The target is Enhancer of rudimentary homolog, from Bilateria.

Target sequence: MSHTILLVQPTKRPEGRTYADYESVNECMEGICKMYEEHLKRMDHISPSITYGISQLFDFIDDLADLSCLVYRADIQTYQPYDKDWIKEKIYVLLCWQAQQARK

Starting nanobody (VHH), numbered sequentially along the chain: EVQLAESGGGLVEPGGSLRLSCAASGRTEDIISMGWGRQAPGKQRELVATITIFGTTDYVDSVKGRFTISRDNAKNTVYLQMNSLKPEDTAVYYCNAKSLIGLTTLVESWGQGTQVTVSS

All structures and binding outcomes here are computed predictions, not measurements.

## Trial 1: L106E

For binding to the target, L106E in the binder's CDR3 is predicted to be inconsequential. L106 only grazes target A99, Q100 and R103, while E106 forms a salt bridge with R103. The charges suit each other but bring no clear gain. The starting design remains the template, the best design so far and the base for each trial.

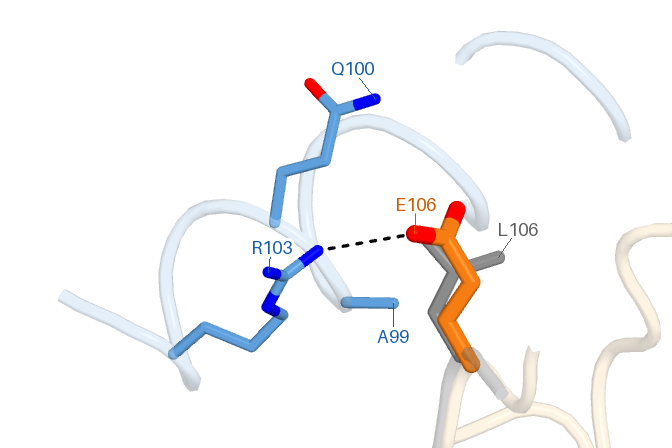
L106E near target A99, Q100 and R103, with the old side chain gray, the new one orange and target residues blue. The close-ups each come from a single predicted structure, whose polar contacts are dashed; a bond that most other predictions lack is treated as absent in the text.

## Trial 2: I53Q

The CDR2 mutant I53Q looks like a large step backward in predicted binding. I53 rests against target F58 and Y92, and with glutamine the binder cannot be placed reliably. A polar amide is probably a poor partner for these aromatic rings.

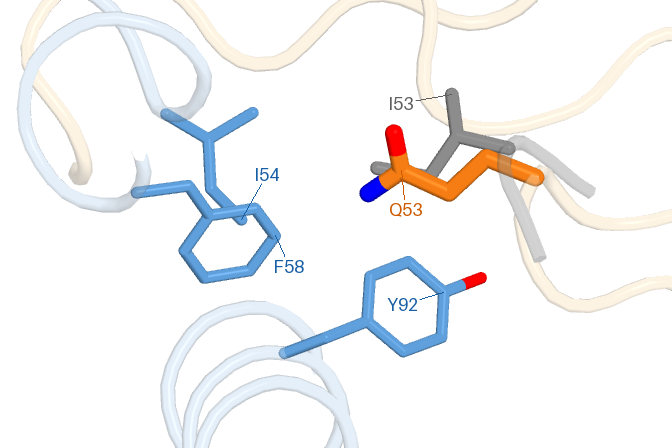
I53Q with target I54, F58 and Y92.

## Trial 3: D30N, G102R, T104S

Against the template, D30N in CDR1 with G102R and T104S in CDR3 is predicted to weaken binding. D30 only brushes target Y52 and G53, whereas N30 lies against G53 and hydrogen bonds to I54 and S55. R102 keeps the glycine's backbone hydrogen bond to target Y52, and S104 stays marginal to target A99. Binder L103 loses its packing against target I54, which may outweigh the new bonds, but no single change can be blamed.

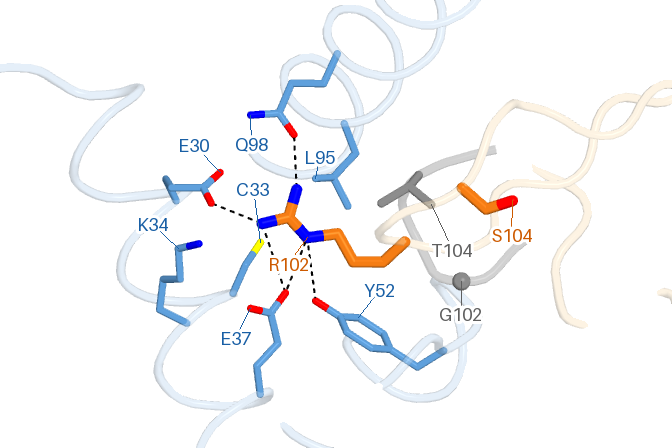
G102R and T104S with target E30, C33, K34, E37, Y52, L95 and Q98.

## Trial 4: T104V

T104V is predicted to harm binding. Both threonine and valine make only glancing contact with target A99, so the contacts do not explain the loss.

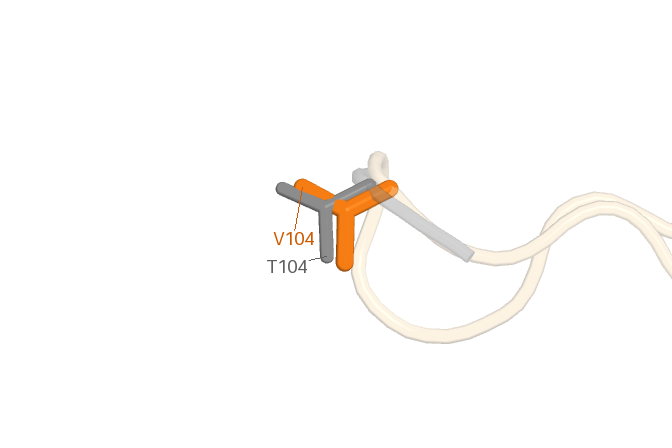
T104V, with no target residue close enough to draw.

## Trial 5: S99T

The CDR3 mutant S99T looks like a step backward in the modelling. Neither side chain touches the target consistently, and the decline comes despite a new hydrogen bond from binder D30 to target S55. The extra methyl group may act indirectly, through the shape of the loop.

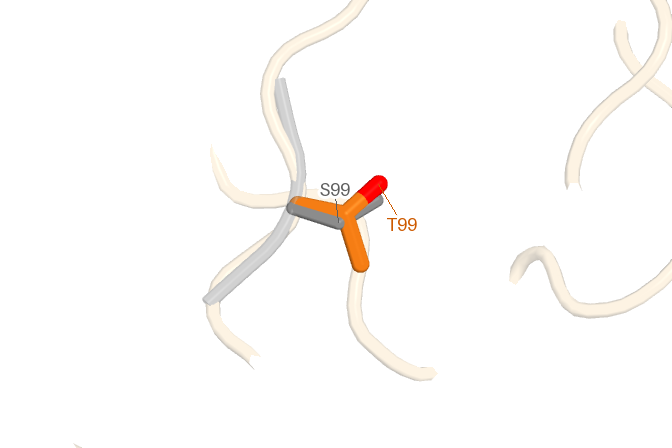
S99T, with no target residue near enough to show.

## Trial 6: I32N, F54Y, L103M

Against the template, I32N, F54Y and L103M together are expected to make a much poorer binder. In CDR1, I32 contacts target I54 and Y92, with a backbone hydrogen bond to Y92. In CDR2, F54 meets target F58, K88, E89 and Y92. In CDR3, L103 nestles among target Y36, G53, I54, L57 and L95.

The variant has no dependable binding position. Adding polarity or flexibility across these largely hydrophobic contacts is a plausible cause, though the changes cannot be separated.

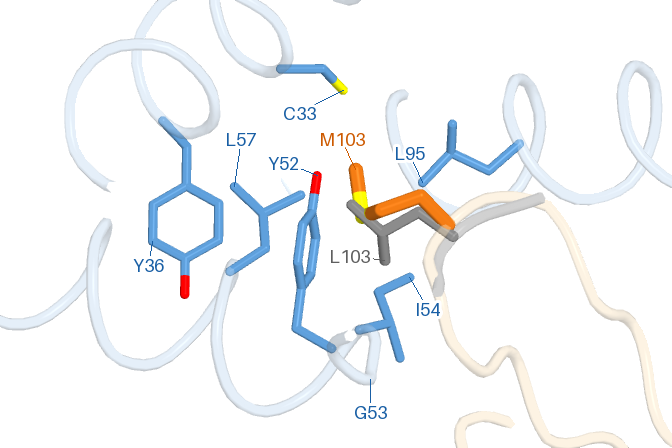
L103M among target C33, Y36, Y52, G53, I54, L57 and L95.

## Trial 7: L106F

For predicted binding, L106F is very harmful. The leucine sits lightly beside target A99, Q100 and R103, and phenylalanine leaves the complex unresolved. A rigid ring may fit poorly against this helix.

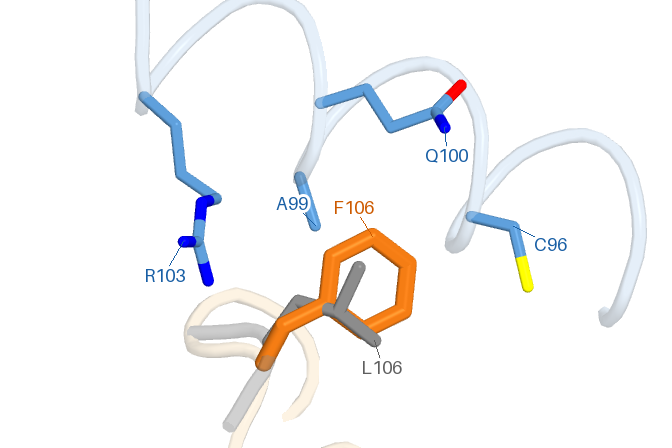
L106F beside target C96, A99, Q100 and R103.

## Trial 8: I53R

The I53R mutant looks like a major setback in the predictions. Isoleucine's fit against target F58 and Y92 gives way to an uncertain complex. As with glutamine, a long, polar side chain seems unable to replace a compact hydrophobic one.

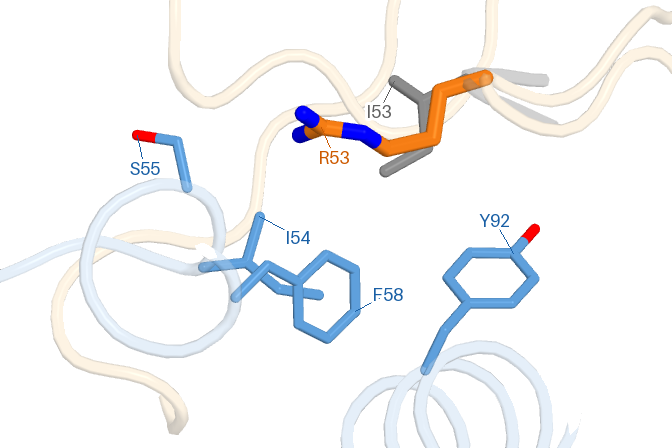
I53R with target I54, S55, F58 and Y92.

## Trial 9: F54V

Against the template, F54V is predicted to strengthen binding. V54 reaches the same target residues as the phenylalanine: F58, K88, E89 and Y92. Elsewhere, binder E29 gains contact with target G53 and backbone-to-backbone hydrogen bonds with I54 and S55, while binder L103 loses target Y36 and L57. The smaller side chain may let the nanobody settle so that CDR1 pairs with the target's backbone. This variant becomes the template.

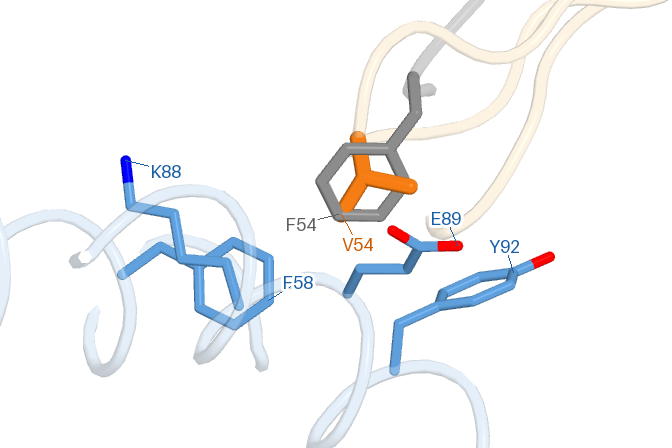
F54V against target F58, K88, E89 and Y92.

## Trial 10: V54A

V54A is predicted to be highly damaging to binding. Valine covers target F58, K88, E89 and Y92, but alanine yields no convincing arrangement of the two proteins. Although shrinking the ring helped, a lone methyl group probably leaves too little hydrophobic surface.

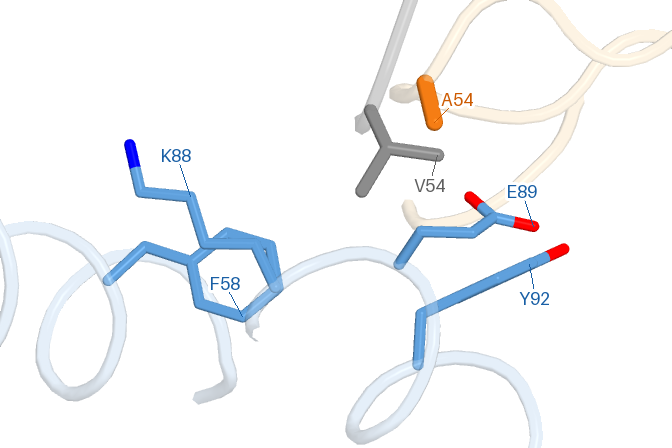
V54A with target F58, K88, E89 and Y92.

## Trial 11: L106W

The L106W mutant looks far worse in the modelling. In this template L106 leans on target A99, and with tryptophan the binder finds no reliable placement. Together with L106F, this suggests that bulky aromatics do not fit here.

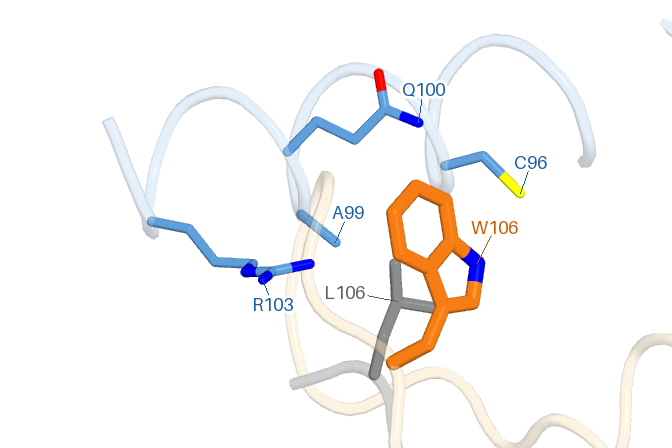
L106W laid onto the earlier design's pose, with target C96, A99, Q100 and R103.

## Trial 12: D30E

Against the template, D30E is expected to give a poorer binder. D30 skims target Y52, G53 and I54, while E30 skims only G53 and I54. The longer acid adds no interaction, but such faint contacts say little about the decline.

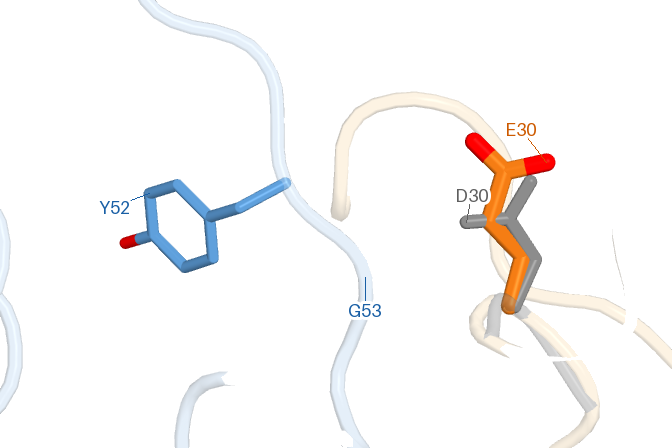
D30E near target Y52 and G53.

## Trial 13: I32F

For binding to the target, I32F is predicted to be severely harmful. I32 sits against target I54 and Y92, and phenylalanine leaves the binding mode undefined. Both side chains are hydrophobic, so size or shape is the likely problem.

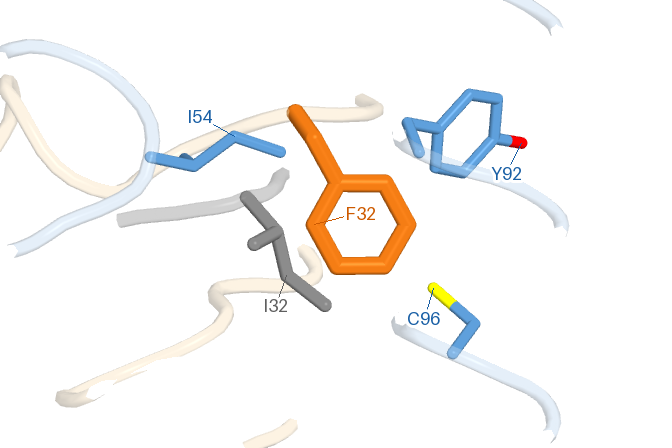
I32F with target I54, Y92 and C96.

## Trial 14: L106E

The L106E mutant, now on the V54 background, looks like an improvement in predicted binding. It trades leucine's contact with target A99 for a salt bridge to target R103. The same bridge brought no clear gain in trial 1, so its value may depend on how the rest of the binder sits. This variant becomes the template.

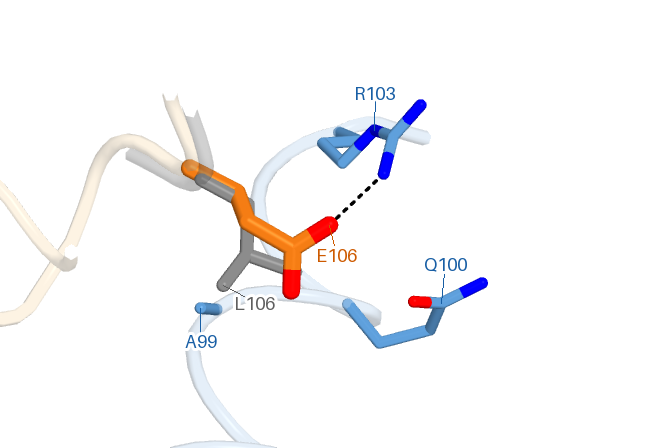
L106E beside target A99, Q100 and R103.

## Trial 15: T56R

Against the template, T56R in CDR2 is predicted to leave binding about the same. T56 has no lasting contact with the target, while R56 forms a salt bridge with target E89. The cost of ordering and desolvating an arginine may cancel the attraction. The template keeps T56.

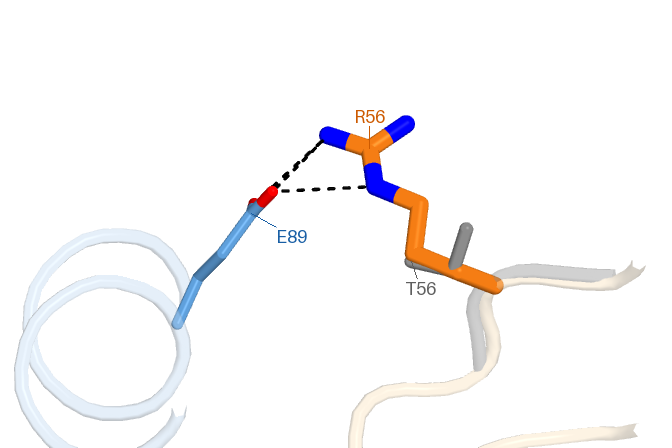
T56R with target E89.

## Trial 16: D30H, T104K, V107S

Together, D30H, T104K and V107S are predicted to benefit binding. H30 lies against target Y52 and G53, which the aspartate only brushed. K104, like the threonine, hardly reaches target A99, and CDR3 position 107 has no consistent target contact before or after. Binder E106 also gains packing against target A99 and R103.

The histidine ring and the closer fit of E106 are plausible contributors, but no change is tested alone. All three carry into the template.

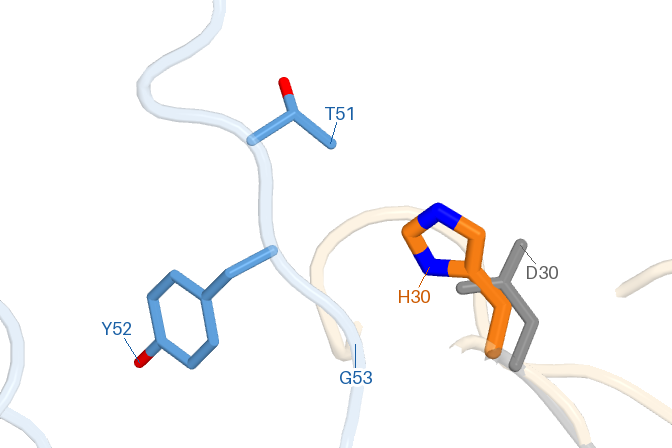
D30H with target T51, Y52 and G53.

## Trial 17: E29R

The CDR1 mutant E29R looks like a large step backward in predicted binding. E29 contacts target G53 and Q56, and its backbone hydrogen bonds to I54 and S55. R29 keeps Q56 and the S55 bonds but loses G53 and the bond to I54. The longer, oppositely charged side chain may disturb the backbone pairing that appeared with F54V.

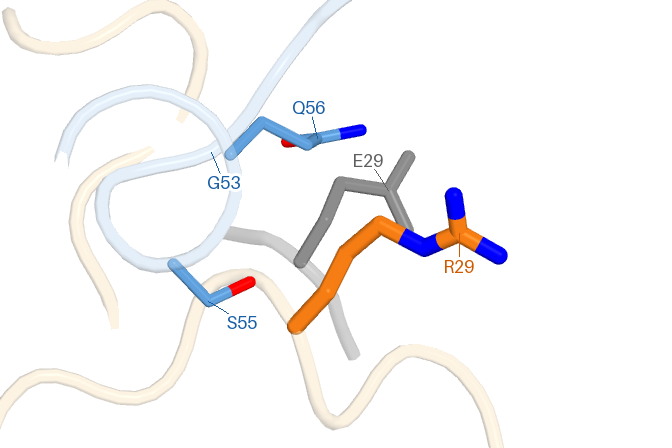
E29R near target G53, S55 and Q56.

## Final design

The best design comes from trial 16 and carries D30H, F54V, T104K, L106E and V107S. It is predicted to bind far better than the start, and its interface is modelled with confidence.

Final sequence: EVQLAESGGGLVEPGGSLRLSCAASGRTEHIISMGWGRQAPGKQRELVATITIVGTTDYVDSVKGRFTISRDNAKNTVYLQMNSLKPEDTAVYYCNAKSLIGLKTESESWGQGTQVTVSS

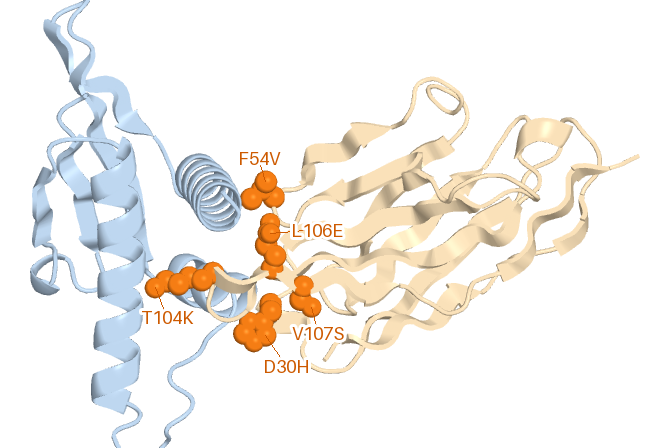
The final complex, with the target pale blue, the binder pale orange and side chains that differ from the start as orange spheres.

## What the target favors

The predictions favor compact, branched hydrophobic side chains against target I54, F58 and Y92, supplied by binder I32, I53 and V54, with T52 alongside. Valine does better at binder position 54 than either phenylalanine or alanine. Binder L100 and L103 extend this surface to target L95, though neither is varied alone.

Along target Y52 to Q56, the predictions favor backbone pairing through binder E29, with H30 as part of a beneficial combination. At binder position 106 they favor glutamate facing target R103, at least alongside V54.

The changes to avoid are glutamine or arginine at binder position 53, phenylalanine at 32, alanine at 54, large aromatics at 106 and arginine at 29. D30E, S99T and T104V carry smaller predicted costs despite little or no contact with the target. An added hydrogen bond or salt bridge does not by itself ensure better predicted binding.